Editing a minibinder against a Bacteroidales beta-hydroxyacyl-ACP dehydratase

The starting design was an 84-residue minibinder that held its target, a beta-hydroxyacyl-ACP dehydratase from Bacteroidales, with a helix and a strand. All structures and outcomes here came from computer prediction, not from bench experiments.

Target: MNREQIMQVLPHRAPMLLVDSIEPQPDGSVLACYTVPEKPFFCEGHFPGNPIVPGVILCEMMAQSCCMLFADAFKENLLVYRSMDQVKFRAEVHPCDTCEIHARLVEHKGSVYMCDVNLSVEGKRCAQGRITLAAVPR

Starting binder: GRFFFLKLFYALKKIFDKLFGYGFDFDIDIELSINFTFLADEDGVSVFRVDVEITKKNGEKRYFTFLLLISDDSITVTLIEERN

Predicted structure:
Amino acid sequence: MNREQIMQVLPHRAPMLLVDSIEPQPDGSVLACYTVPEKPFFCEGHFPGNPIVPGVILCEMMAQSCCMLFADAFKENLLVYRSMDQVKFRAEVHPCDTCEIHARLVEHKGSVYMCDVNLSVEGKRCAQGRITLAAVPR
Amino acid sequence: GRFFFLKLFYALKKIFDKLFGYGFDFDIDIELSINFTFLADEDGVSVFRVDVEITKKNGEKRYFTFLLLISDDSITVTLIEERN
Repeated sequence: MNREQIMQVLPHRAPMLLVDSIEPQPDGSVLACYTVPEKPFFCEGHFPGNPIVPGVILCEMMAQSCCMLFADAFKENLLVYRSMDQVKFRAEVHPCDTCEIHARLVEHKGSVYMCDVNLSVEGKRCAQGRITLAAVPR
Repeated sequence: GRFFFLKLFYALKKIFDKLFGYGFDFDIDIELSINFTFLADEDGVSVFRVDVEITKKNGEKRYFTFLLLISDDSITVTLIEERN
């Protein structure tokens, strides 16, 4: 999926659409990619002379990357945060870095979707966690 | 509906900013868990309890409970309780 196709699933738009592509994998997981802009709004003041992508933005990137795992649910529902578990930030992400995000569905129970996610730059793990989303009607 | 998604992200950001102000830097190797519990919707204000667990590198845990209020016009986060 490209950005135009992703926008048919996710309600997010620039500058808060934090995913460039999502590709299904043979094992049923997804691989998402996002290249951080050269001057991203979320690095303004974070930090002067040393721009670093905030951890909350990495969490949002990982959450948006999960959308393809349950795209049919998005046709009639919005997905919102229910919980984040064991979130760990291992390395900094900088402007112009290309983030690779692996996401897989661990459990689907009723309207609740539990996903394992990780984010890497050039093979180095930068963030990981378990994100639980809830489907709510549009 | 699109505003509700955006408000949840900004609610999460406000929680992260509060935790950073208490000395937690999420650019370092620590572990974080957050749970959102819906409590009520009254007069266009959604009320959540937010429970946060932080595990430091040395294995010590810190716990925070916040009250989160979301309306069309505002998002507020208030610390209710902090525990070791």

The binder's first helix laid Phe5, Leu8, Phe9, Leu12, Lys13 and Phe16 across a largely nonpolar target surface around Val56, Val80 and Tyr81. Its first strand paired with the target's edge strand, making backbone hydrogen bonds from Arg82 to Val87. Each variant was built on the current lead, initially this design, and compared with it.

The first variant changed binder Phe4, which grazed target Val80, to Tyr, and Phe36, which lay against target Tyr81 and Arg82 and bonded to the latter's backbone, to Lys. This binder was predicted to stick far worse than the current lead. It had no reliable placement, perhaps because a flexible, charged lysine could not replace the ring anchoring the strand's end.

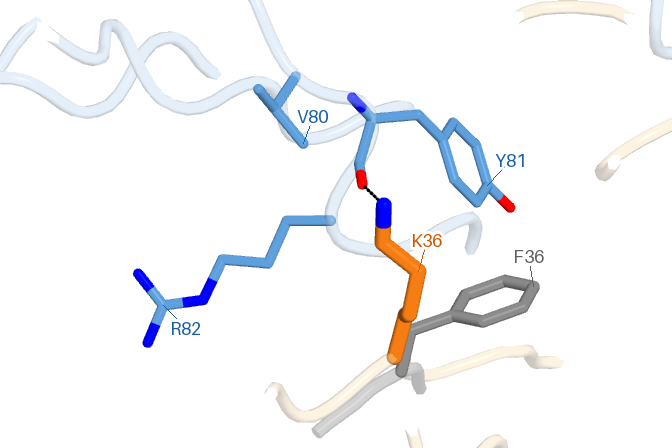
Phe36 to Lys beside target Val80, Tyr81 and Arg82, with the old side chain gray, the new one orange and the target's residues blue. Each close-up shows one of several predicted models, with close polar atoms joined by dashes; the discussion ignores those that don't recur across predictions.

Next came Phe20 to Glu and Asn35 to Leu. Binder Phe20 had no consistent target contact, while Asn35 rested on target Ser83. The prediction flagged an affinity gain, and this became the current lead. Glu20 also made no lasting contact, Leu35 only brushed target Arg82 and Ser83, and binder Phe5 left target Val80. The contacts did not explain the gain, though leucine generally suits a strand better than asparagine.

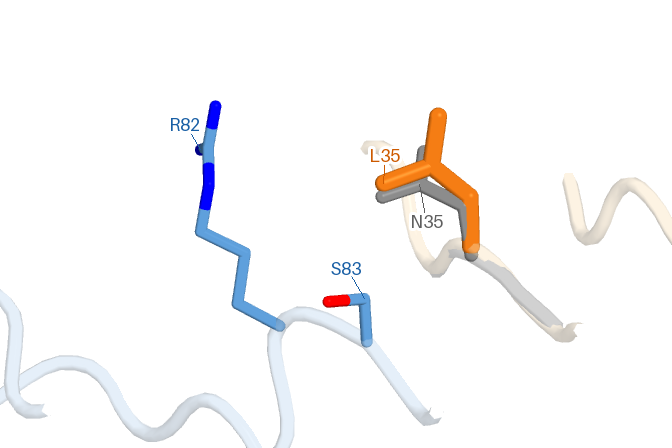
Asn35 to Leu beside target Arg82 and Ser83.

Phe16 to His was paired with Leu32 to Ile. The binder's ring had covered target Gly55, Val56 and Phe89, and Leu32 had made backbone bonds to target Gln86 and Val87. Following these edits, the complex showed impaired predicted binding. Ile32 kept those bonds, but His16 held only Val56, suggesting that a smaller, polar ring covered this patch poorly.

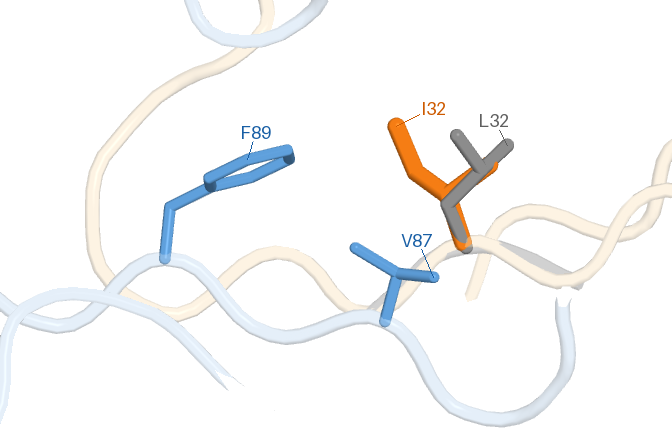
Leu32 to Ile beside target Val87 and Phe89.

Another variant took binder Arg2, which had no regular target partner, to Lys, and the strand-pairing Leu32 to Val. The computed outcome was no real change in binding, so the lead stayed. Lys2 reached target Pro11, while Val32 kept both backbone bonds and leaned on target Val87. Valine favors strands, which may have offset its smaller size.

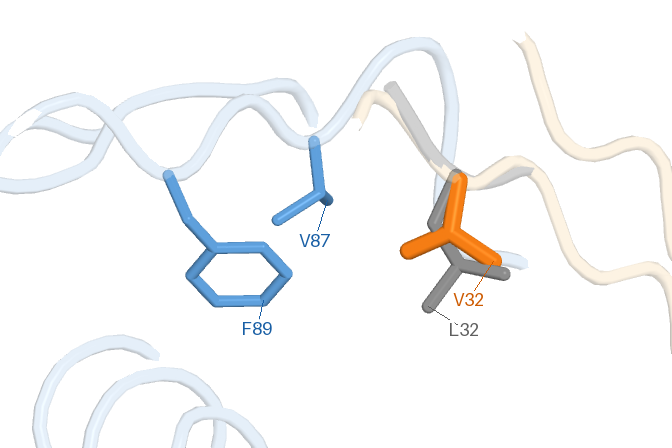
Leu32 to Val beside target Val87 and Phe89.

Phe16 to Tyr altered the binder's ring over target Gly55, Val56 and Phe89, and Leu35 to Asp replaced a light touch on target Arg82 and Ser83. The binder bearing both was expected to stick far worse than the current lead. Tyr16 retained only Val56, and Asp35 still skimmed the same pair. The added hydroxyl may have fitted badly, or aspartate, a poor strand former, may have unsettled the pairing.

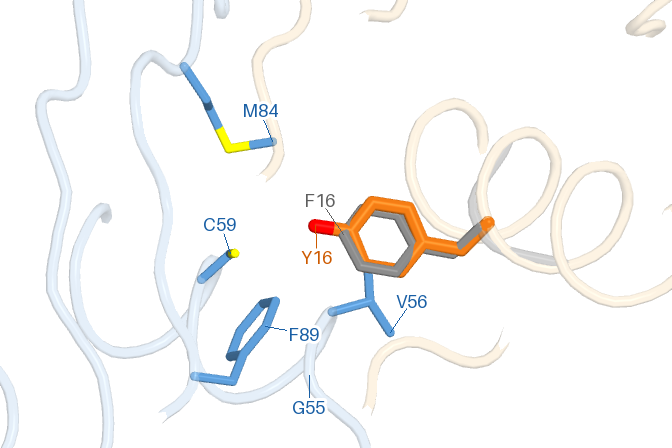
Phe16 to Tyr among target Gly55, Val56, Cys59, Met84 and Phe89.

Binder Phe3, without a stable target contact, went to Leu, and Leu32, paired with target Gln86 and Val87, went to Ala. The model flagged an affinity loss. Leu3 made no lasting contact either and Ala32 kept the backbone bonds, so the contacts gave no explanation. Alanine may have left the strand less well supported.

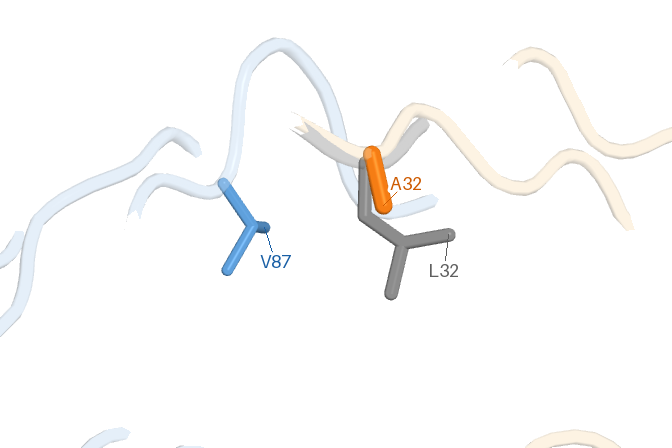
Leu32 to Ala beside target Val87.

Leu6 to Ala trimmed a binder residue that grazed target His12 and Met16, while Leu32 to His changed the one bonded to target Gln86 and Val87. The resulting complex showed weaker modelled binding. Ala6 lost Met16, and His32 kept its bonds and met target Phe89. However, binder Asp29 lost its backbone bond to Phe89 and Lys13 left target Val56, hinting at a less favorable seating.

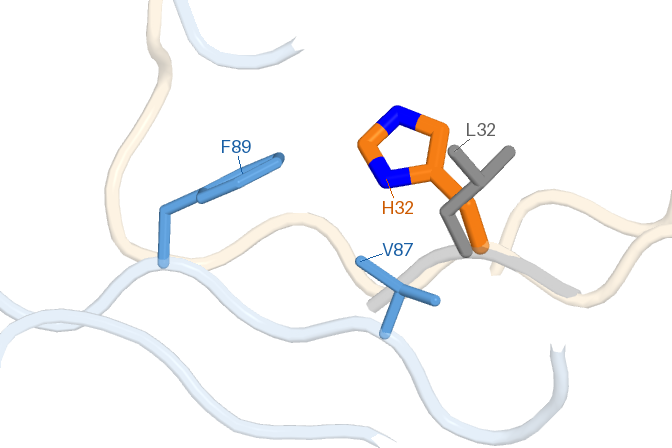
Leu32 to His beside target Val87 and Phe89.

Ile28 to Val and Ile30 to Val followed. The first of these binder residues sat on target Arg90 and Ala91, and the second lightly touched target Val87, Lys88 and Phe89. The predicted outcome was essentially unchanged binding, and neither edit was kept. Val28 held the same partners and Val30 bonded to the Phe89 backbone, so slightly smaller branched side chains seemed adequate.

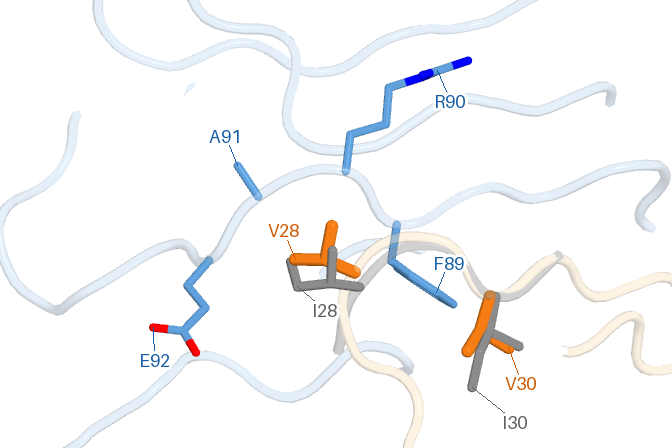
Ile28 to Val and Ile30 to Val near target Phe89, Arg90, Ala91 and Glu92.

Ile28 to Val, at that same loop contact, was then combined with Ser33 to Val, replacing a binder residue that hydrogen-bonded to the backbone of target Gln86. This binder was predicted to hold far less well than the current lead. Val28 kept only target Ala91, and Val33 rested on target Asp85 without the bond. Since Val28 had been tolerated before, losing the serine hydroxyl was the likelier cause.

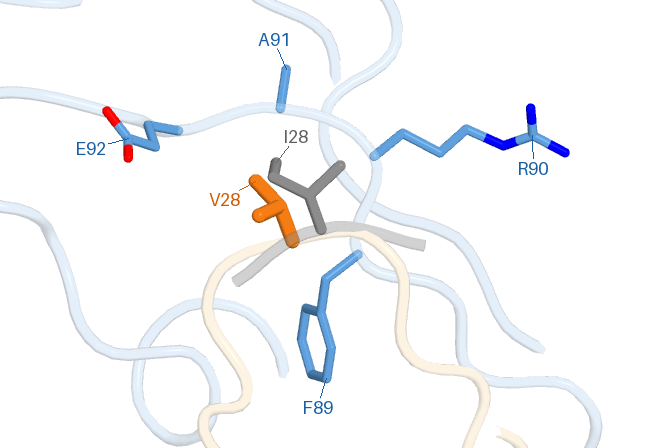
Ile28 to Val near target Phe89, Arg90, Ala91 and Glu92.

Arg2 to Gln, at a binder position without a regular contact, accompanied Leu32 to Val, opposite target Gln86 and Val87. The prediction flagged no meaningful effect on affinity, leaving the lead in place. Gln2 just reached target Pro11 and Val32 preserved the pairing, so the charge at position 2 appeared dispensable.

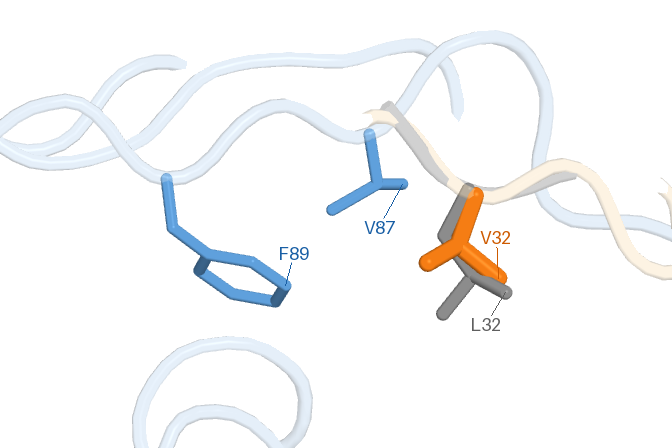
Leu32 to Val next to target Val87 and Phe89.

Phe9 to Trp enlarged the binder's ring nestled among target Met16, Val56, Ile57 and Glu60, and Asp29 to Leu changed a residue bonded to the backbone of target Phe89. Following these edits, computed binding was severely impaired. Trp9 and binder Lys13 both lost Val56, and Leu29 merely grazed Phe89. The larger ring may have displaced the helix, though the lost strand bond could matter as much.

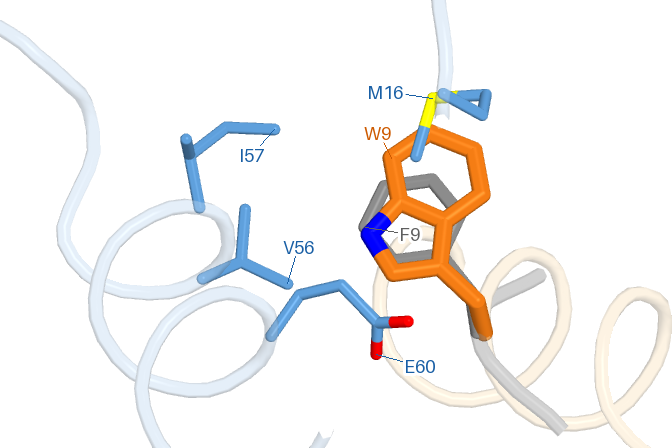
Phe9 to Trp among target Met16, Val56, Ile57 and Glu60.

Binder Glu31, lying against target Gln86 and Lys88, became His, and Ser33, bonded to the Gln86 backbone, became Ile. The predicted outcome was a large loss of binding. No dependable pose emerged. Again a nonpolar group had replaced the serine hydroxyl, and removing the negative charge beside Lys88 may have added to the cost.

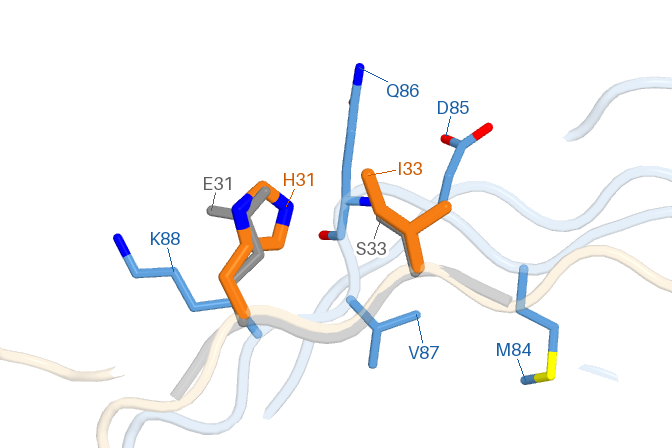
Glu31 to His and Ser33 to Ile along target Met84 to Lys88.

Phe16 to His, over target Gly55, Val56 and Phe89, was tried with Asp29 to Ala, at the binder's backbone link to Phe89. This binder was expected to stick much more weakly than the current lead. Ala29 kept the bond, but His16 touched only target Pro54 and Val56, and binder Phe9 and Lys13 both left Val56. The helix had apparently shifted, though neither edit could be blamed alone.

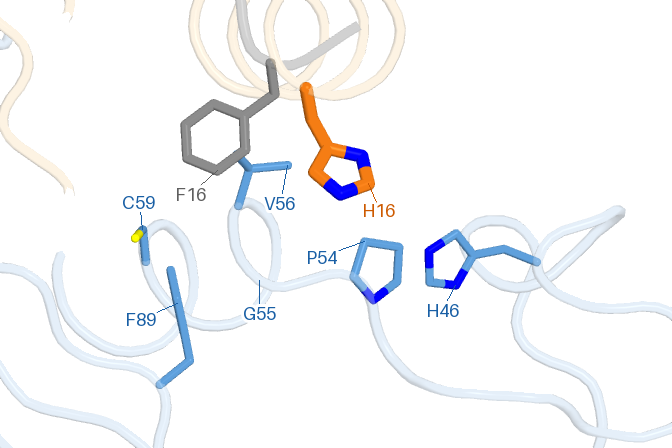
Phe16 to His near target His46, Pro54, Gly55, Val56 and Phe89.

Phe9 to Glu and Asp29 to Arg changed the binder's ring among target Met16, Val56, Ile57 and Glu60 and its link to target Phe89. The model flagged a steep affinity loss. It could not place the binder with confidence. A carboxylate in a greasy pocket beside Glu60 was a plausible cause, although Arg29 may have contributed.

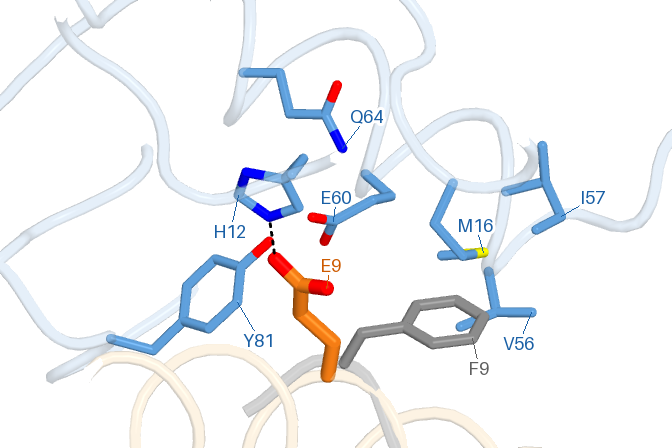
Phe9 to Glu near target Met16, Val56, Ile57 and Glu60.

Phe26 to Met replaced a binder loop residue resting on target Phe89, alongside Leu32 to Val, opposite target Gln86 and Val87. Following this pair, the complex showed improved predicted binding, making it the current lead. Met26 only brushed target Gly55 and Phe89, but binder Asp27 now hydrogen-bonded to target His46 and the Gly55 backbone. Val32 leaned on Val87 and kept that backbone bond, losing the one to Gln86. As Val32 had twice appeared in neutral variants, the flexible methionine probably helped by letting the loop settle.

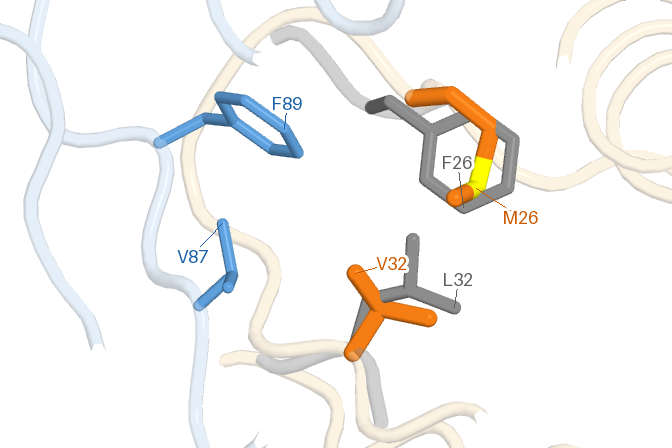
Leu32 to Val and Phe26 to Met with target Val87 and Phe89.

Phe5 to Gln came with Leu8 to Phe. Binder Phe5 had by then spread over target Pro11, His12, Phe74, Leu78 and Leu79, while Leu8 sat on target Val80. The computed outcome was a gain in binding, and both edits were kept. Gln5 stayed against His12 and Leu78 and hydrogen-bonded to the Leu79 backbone, while Phe8 covered Val80 and target Tyr81. Either the new polar bond or the broader ring could have been responsible.

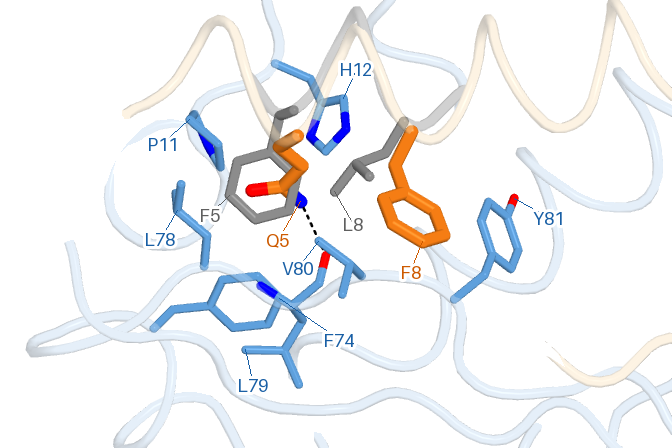
Phe5 to Gln and Leu8 to Phe near target His12, Leu78, Leu79, Val80 and Tyr81.

That variant was the overall best, with a confidently modelled interface and far better predicted binding than the start. It carried Phe5 to Gln, Leu8 to Phe, Phe20 to Glu, Phe26 to Met, Leu32 to Val and Asn35 to Leu.

Final binder: GRFFQLKFFYALKKIFDKLEGYGFDMDIDIEVSILFTFLADEDGVSVFRVDVEITKKNGEKRYFTFLLLISDDSITVTLIEERN

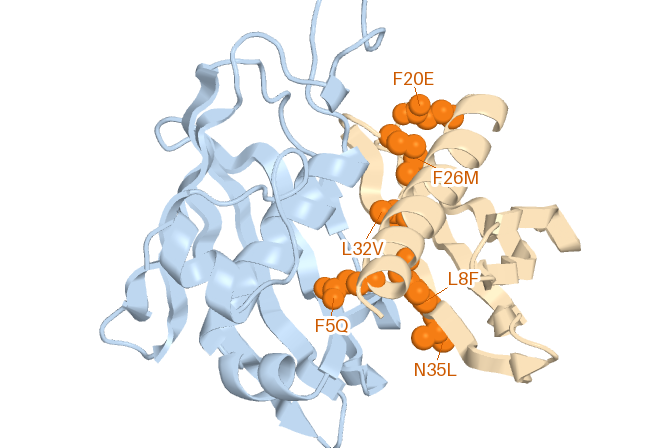
The whole final complex, target pale blue and binder pale orange, with side chains that differ from the start as orange spheres.

Bearing in mind that edits came in pairs, the predictions favored a helix with phenylalanines at binder positions 9 and 16 around target Val56, another at 8 over target Val80 and Tyr81, and Gln5 reaching the target's Leu79 backbone. They also favored a strand paired from target Arg82 to Phe89, with binder Asp29, Glu31 forming a salt bridge to target Lys88, Val or Leu at 32, the Ser33 hydroxyl and an aromatic residue at 36. In the binder's loop, they preferred Met26 with Asp27 bonded to target His46 and Gly55. They argued against larger or charged residues at binder position 9, more polar rings at 16, Ala or His at 32, nonpolar branches at 33, Asp at 35 and Lys at 36.